# Reading a nanobody interface on the toxin RelE

The target is the addiction module toxin RelE from Coriobacteriales, or possibly one domain of it. The site is a helical surface that mixes acidic and hydrophobic side chains, and the binder is a 124-residue nanobody.

Target sequence: MHSCAVVYSPLALQDLDDIWDYIAVEQDNPAAAERIAEGILARIDLLSSFPESGTPLSSIYPLRSDYRFVVCGNYLAFYRFHQKVYIDRVLHRKRDYLQILLAK

Starting nanobody: QVQLQESGGGLVQAGGSLRLSCAASEHTSSLRVVGWFRQAPGKEREFVAAIRLSSGYTYYADSVKGRFTISRDNAKRTQYLQMSSLKPEDTAVYYCAAGNGPTLYFPKGDADYWGQGTQVTVSS

All structures and binding effects here are computed estimates that experiments would still have to confirm. Numbering runs sequentially along each chain and follows no antibody scheme.

At the start, the binder's R32 in CDR1 forms a salt bridge with target D17, and R52 in CDR2 pairs with target D17 and D21. From CDR3, L104 rests against target L16 and A37, while Y105 lies along target W20, E34 and E38. Every change is made in the binder, and each variant is compared with its parent, the best design up to that point.

## 1. R32→K + R52→F + N100→I + L104→F

Is the binder weaker or stronger with R32→K + R52→F + N100→I + L104→F? Far weaker, by prediction, and the parent stays. The variant has no reliable placement on the target. It alters both arginines that pair with target D17, along with N100 near target L13 and L104 beside target L16 and A37. Disturbed salt bridges are a plausible cause, but the changes cannot be judged separately here.

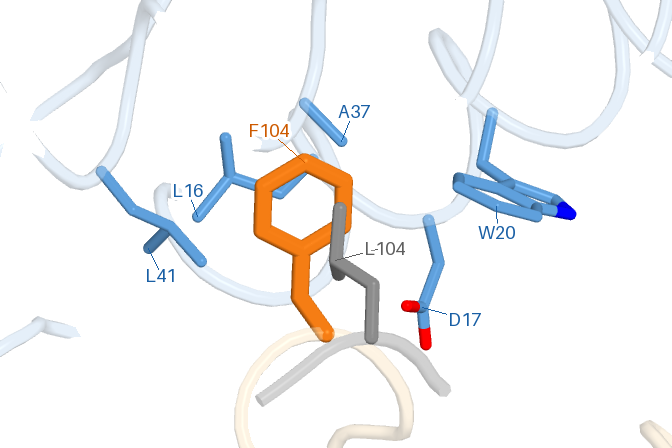
L104→F is shown near target L16, W20, A37 and L41, with the old side chain gray, the new one orange and target residues blue. The close-ups each come from a single predicted structure, whose polar contacts are dashed; some don't hold up in repeat predictions, and the text doesn't count them.

## 2. R32→K

Does R32→K alone leave binding intact? No, it severely impairs predicted binding, so arginine stays. In the parent, R32 leans on target L13 and pairs with D17; with lysine, no dependable complex emerges. Lysine keeps the charge, which suggests that arginine's reach or its flat guanidinium group matters too.

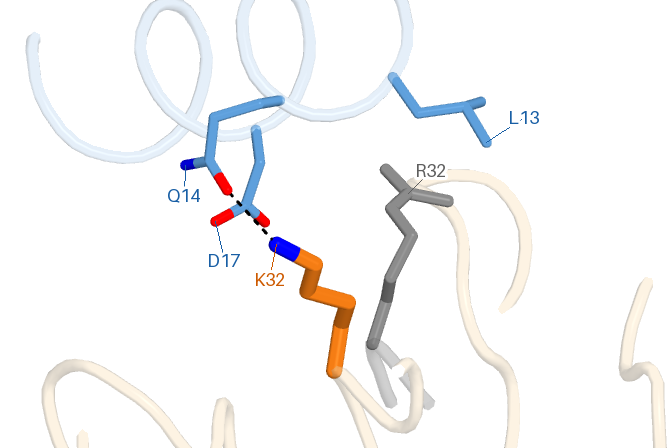
R32→K is shown with target L13, Q14 and D17.

## 3. Y57→M

If the binder carried Y57→M, would its binding get stronger? No, it is expected to stay about the same, and the parent is kept. This CDR2 tyrosine sits against target V25, whereas methionine only grazes D21 and V25. Hydrogen bonds from binder S55 to target D21 and from binder Y105 to target E38 also disappear, apparently at little net cost.

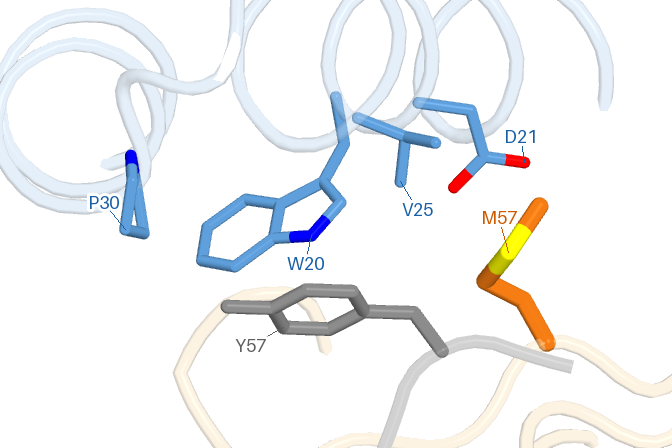
Y57→M is shown with target W20, D21, V25 and P30.

## 4. P107→I

In which direction does P107→I push binding? Upward in the prediction, and this variant becomes the parent. The CDR3 proline has no lasting contact, and isoleucine merely brushes target W20, but the binder shifts on the site. Its T103 now hydrogen-bonds to target D17 through both backbone and side chain, and L104 reaches target E38.

The binder gives up the S55 bond to target D21, the P102 contact with target Y8 and the Y105 contact with target W20. Removing proline's backbone constraint may let the loop settle more favorably.

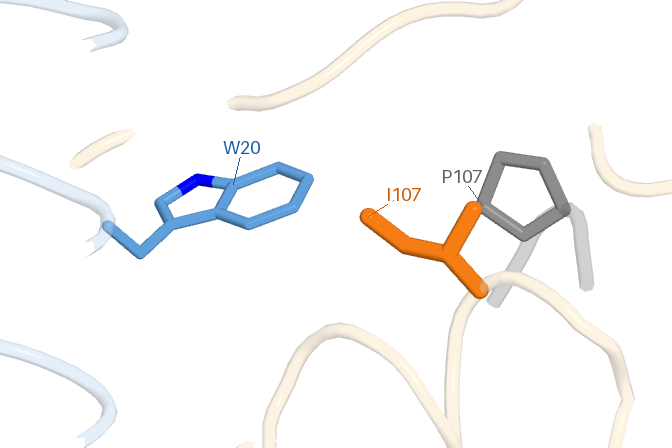
P107→I is shown beside target W20.

## 5. L104→F + Y105→S + K108→Y + D110→K

Is binding lost with L104→F + Y105→S + K108→Y + D110→K? No, the predicted gain is large, and all four CDR3 changes pass into the new parent. L104 lies against target W20, A37 and E38, whereas phenylalanine spans a hydrophobic patch of L16, W20, A37 and L41. Y108 trades lysine's salt bridges with target E34 and E38 for a hydrogen bond to W20 and contact with E34.

S105 only skims target L41 and lacks tyrosine's hydrogen bond to D45. Position 110 makes no lasting contact either way, and binder R32 loses a hydrogen bond to the backbone of target L13. Better hydrophobic packing could explain the gain, but the credit belongs to the set.

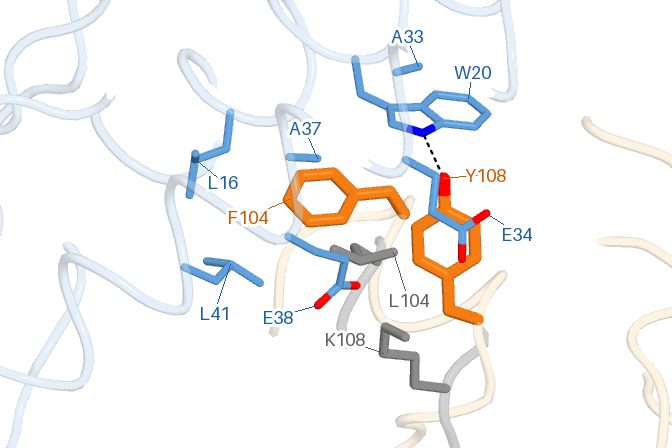
L104→F + K108→Y is shown with target L16, W20, E34, A37, E38 and L41.

## 6. F104→I

Weaker or stronger: the binder with F104→I? Much weaker, as modelled, so phenylalanine stays. Isoleucine touches target W20, E34 and L41 but no longer L16 or A37. Binder Y108 switches its hydrogen bond from target W20 to E34, and R32 regains its bond to the target L13 backbone. A smaller, branched side chain seems unable to fill the patch as the ring does.

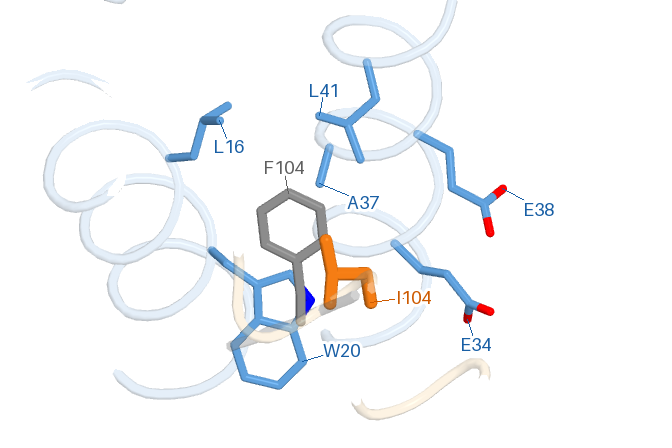
F104→I is shown with target L16, W20, E34, A37 and L41.

## 7. R32→Q + Y59→I + F104→Y + S105→A

Does binding survive R32→Q + Y59→I + F104→Y + S105→A? No, predicted binding falls sharply, and the parent stands. The variant cannot be placed with confidence. Glutamine removes the charge facing target D17, and isoleucine replaces a CDR2 tyrosine that lies on target W20 and hydrogen-bonds to D21. Position 104 brings a hydroxyl to the hydrophobic patch, while 105 loses one near target L41. No single change can be blamed.

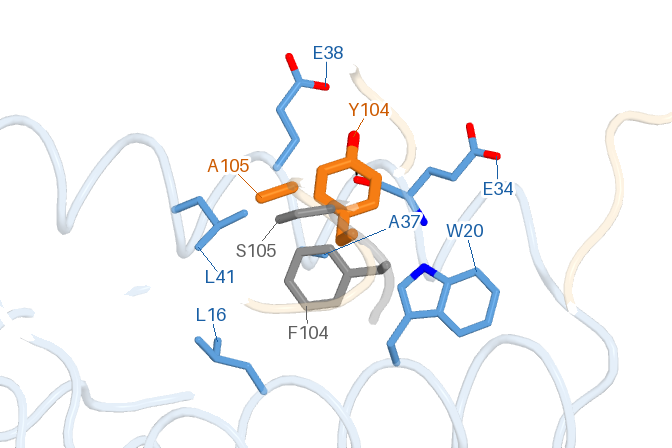
F104→Y + S105→A is shown with target L16, W20, A37 and L41.

## 8. F104→N

Would F104→N strengthen the binder's hold? No, it is predicted to weaken it greatly, and the change is dropped. No trustworthy binding arrangement is found. A small polar amide is probably a poor substitute for a ring among target L16, W20, A37 and L41.

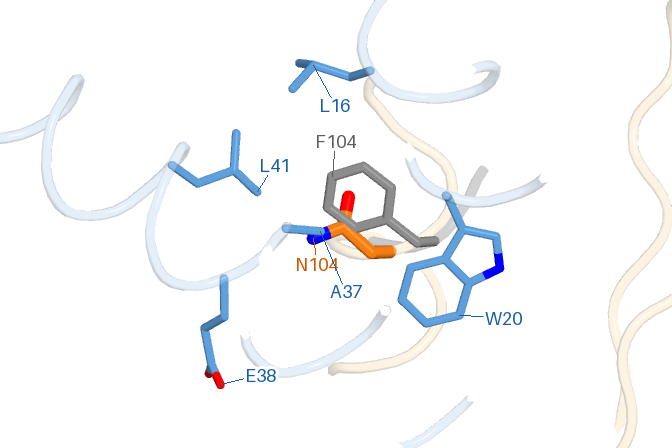
F104→N is shown with target L16, W20, A37 and L41.

## 9. S29→D

Which way does S29→D move binding? Nowhere; computed binding stays about level, and the parent is retained. Neither serine nor aspartate at this CDR1 position keeps in touch with the target, so the added charge probably has little to act on.

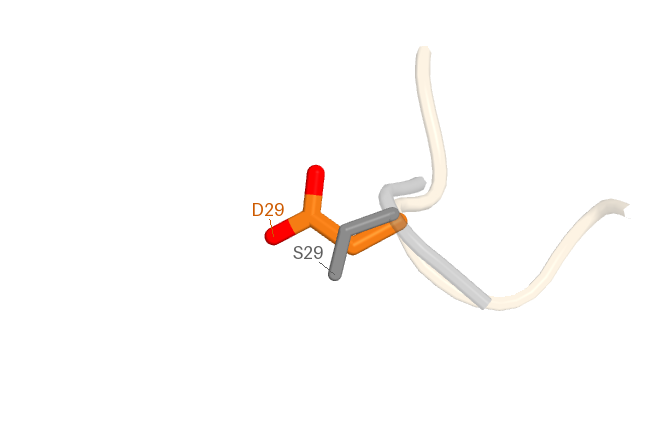
S29→D is shown with no target residue close enough to draw.

## 10. R32→I + P102→D + T103→I + F104→W

Is binding lost with R32→I + P102→D + T103→I + F104→W? Yes, it declines steeply in the prediction, leaving the parent in place. The variant finds no convincing fit. The isoleucines remove side chains that bond to target D17, aspartate replaces a proline nestled against target L13 and L16, and tryptophan adds bulk at the hydrophobic patch. Any of these might contribute.

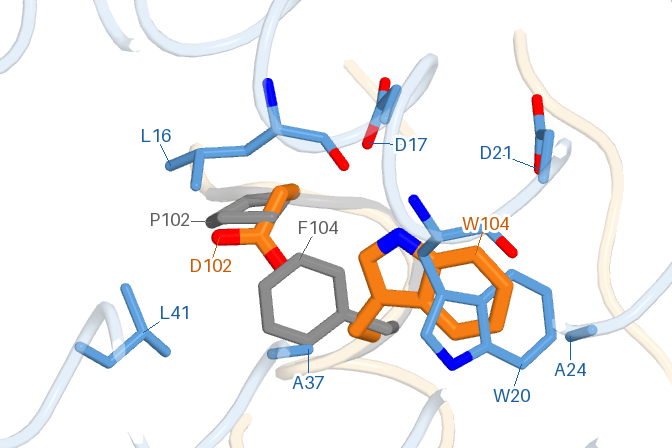
F104→W + P102→D, laid onto the parent's pose, is shown with target L16, D17, W20, A37 and L41.

## 11. K110→R

Is the binder weaker or stronger with K110→R? Stronger, by prediction, and it becomes the new parent. Lysine has no persistent partner, but arginine forms a salt bridge with target E38. The charge is the same, so arginine's longer reach and broader bonding group probably make the difference.

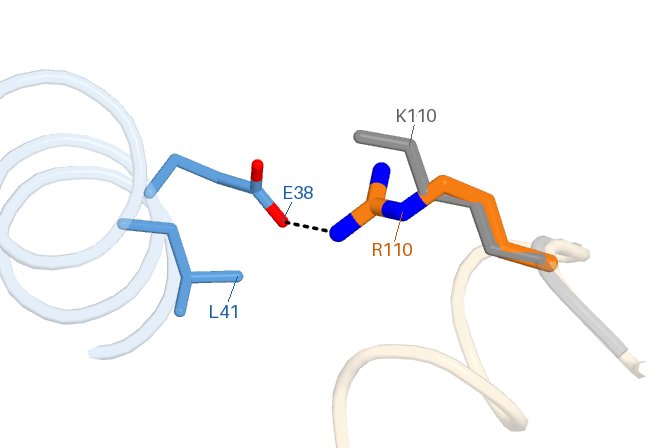
K110→R is shown with target E38 and L41.

## 12. T103→K

Does T103→K leave binding intact? No, it badly impairs computed binding, and threonine stays. The parent's T103 holds target D17 by backbone and side-chain hydrogen bonds, while the variant has no reliable docked position. Lysine might seem a natural partner for aspartate, but it is probably too long for this close approach.

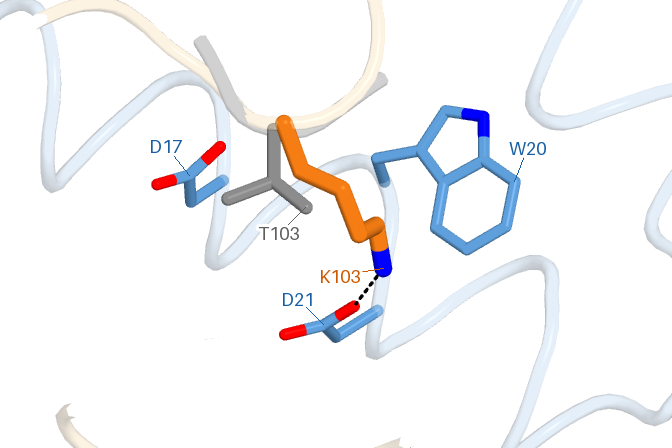
T103→K is shown with target D17, W20 and D21.

## 13. Y108→F

If the binder carried Y108→F, would it bind more tightly? No, it is expected to bind far more weakly, so tyrosine is kept. Phenylalanine still touches target E34 and E38 and adds A37 and L41, but the hydrogen bond to W20 is gone. Binder R110 swaps target E38 for D45, and binder Y57 comes against target D21. The hydroxyl appears to hold the loop in a favorable position.

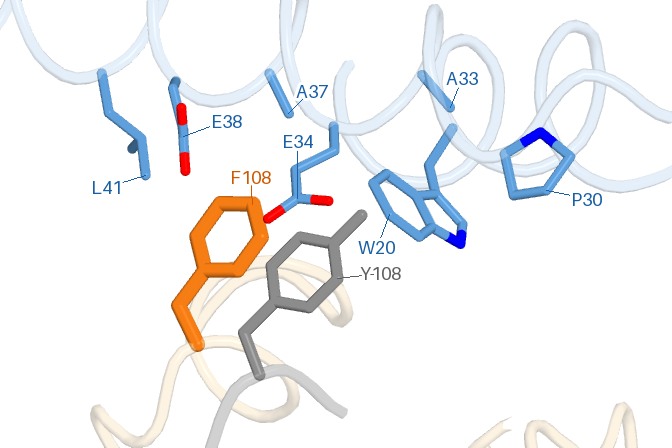
Y108→F is shown with target W20, E34, A37, E38 and L41.

## 14. P102→Y

In which direction does P102→Y push binding? Sharply downward in the model, and the parent remains. Proline fits against target L13 and L16, whereas the tyrosine variant yields no credible complex. The large ring may crowd this spot, or the loop may need proline's rigidity.

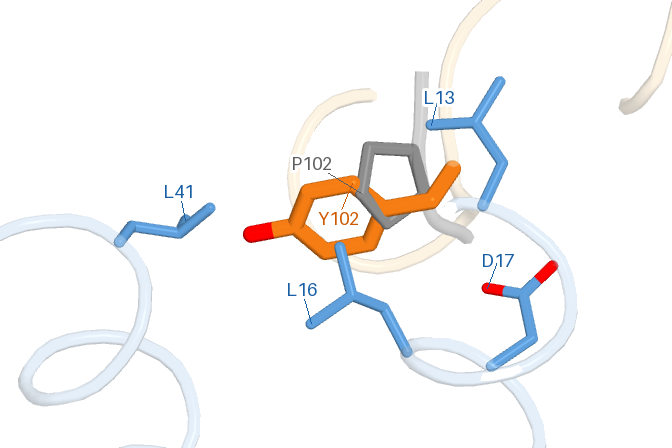
P102→Y is shown with target L13, L16, D17 and L41.

## 15. N100→R

Is binding lost with N100→R? No, predicted binding is roughly preserved, though the change is not adopted. Asparagine and arginine both make only glancing contact with target L13, and the new charge finds no acidic partner.

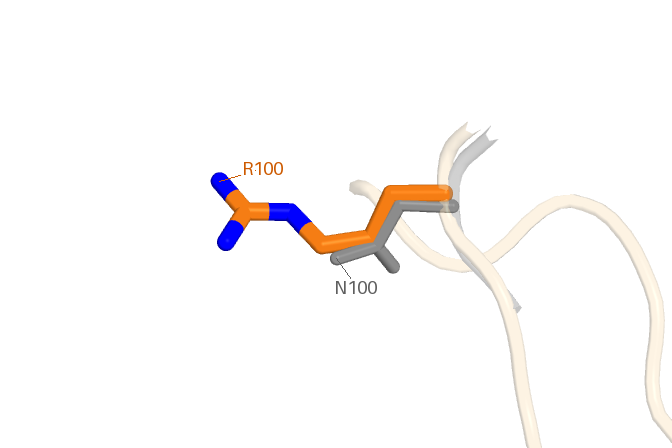
N100→R is shown with no target residue near enough to draw.

## 16. R32→F

Weaker or stronger: the binder with R32→F? Weaker, as computed, so the parent is kept. Phenylalanine preserves the contact with target L13 but cannot form the salt bridge to D17. The drop is milder than with lysine in an earlier parent, hinting that packing against L13 counts alongside charge.

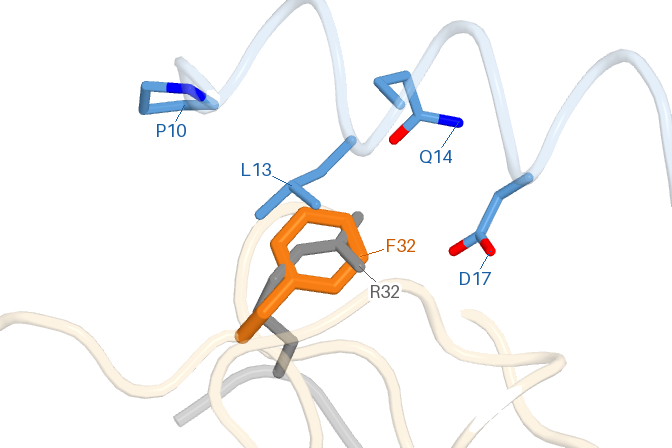
R32→F is shown with target P10, L13, Q14 and D17.

## 17. Y108→R

Does Y108→R leave binding intact? No, predicted binding suffers heavily, and tyrosine stays. Arginine forms salt bridges with target E34 and E38 but loses the hydrogen bond to W20. Binder R110 loses its own bridge to E38, while Y57 gains contact with target D21. As with phenylalanine, the new contacts seem not to repay those losses.

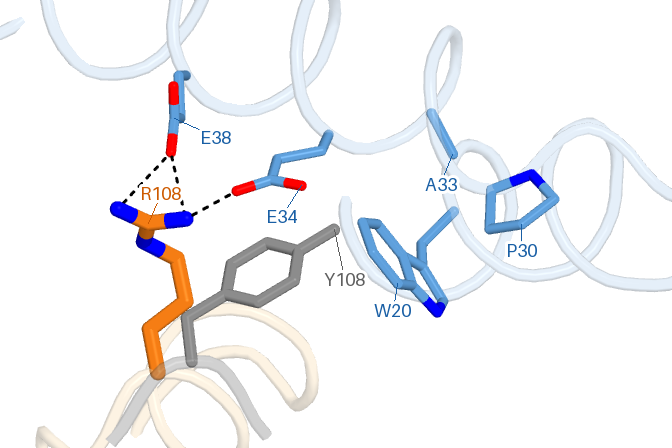
Y108→R is shown with target W20, P30, A33, E34 and E38.

## What this target wants from a binder

The best design is variant 11, which carries L104→F + Y105→S + P107→I + K108→Y + D110→R relative to the start. Its interface is modelled with confidence, and its predicted binding is far stronger than the starting nanobody's.

Final nanobody: QVQLQESGGGLVQAGGSLRLSCAASEHTSSLRVVGWFRQAPGKEREFVAAIRLSSGYTYYADSVKGRFTISRDNAKRTQYLQMSSLKPEDTAVYYCAAGNGPTFSFIYGRADYWGQGTQVTVSS

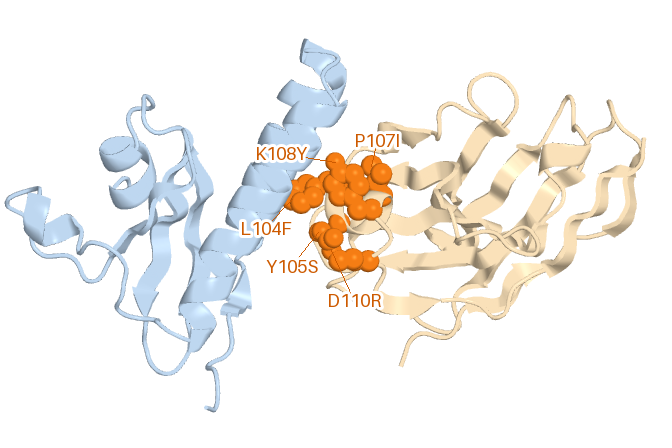
The final complex is shown with the target pale blue, the binder pale orange and side chains that differ from the start as orange spheres.

The predictions favor a binder that covers the target's hydrophobic patch and pairs with the acids around it. Phenylalanine at binder position 104 suits target L16, W20, A37 and L41, and proline at 102 suits L13 and L16. Target W20 also takes a hydrogen bond from tyrosine at 108 and contact from isoleucine at 107, which is preferred to proline.

Among the acids, target D17 favors arginine at binder position 32 and threonine at 103, while target E38 favors arginine at 110. Binder R52 pairs with target D17 and D21, and binder Y59 meets W20 and D21, though neither is tested alone. Binder positions 29, 57 and 100 tolerate the substitutions tried without a predicted gain.

The predictions argue against smaller or polar side chains at 104, a bulky ring at 102, lysine at 103, and replacing R32 or Y108. Positive charge alone is not enough on this acidic surface: it appears to help where the side chain reaches its partner without displacing a better contact.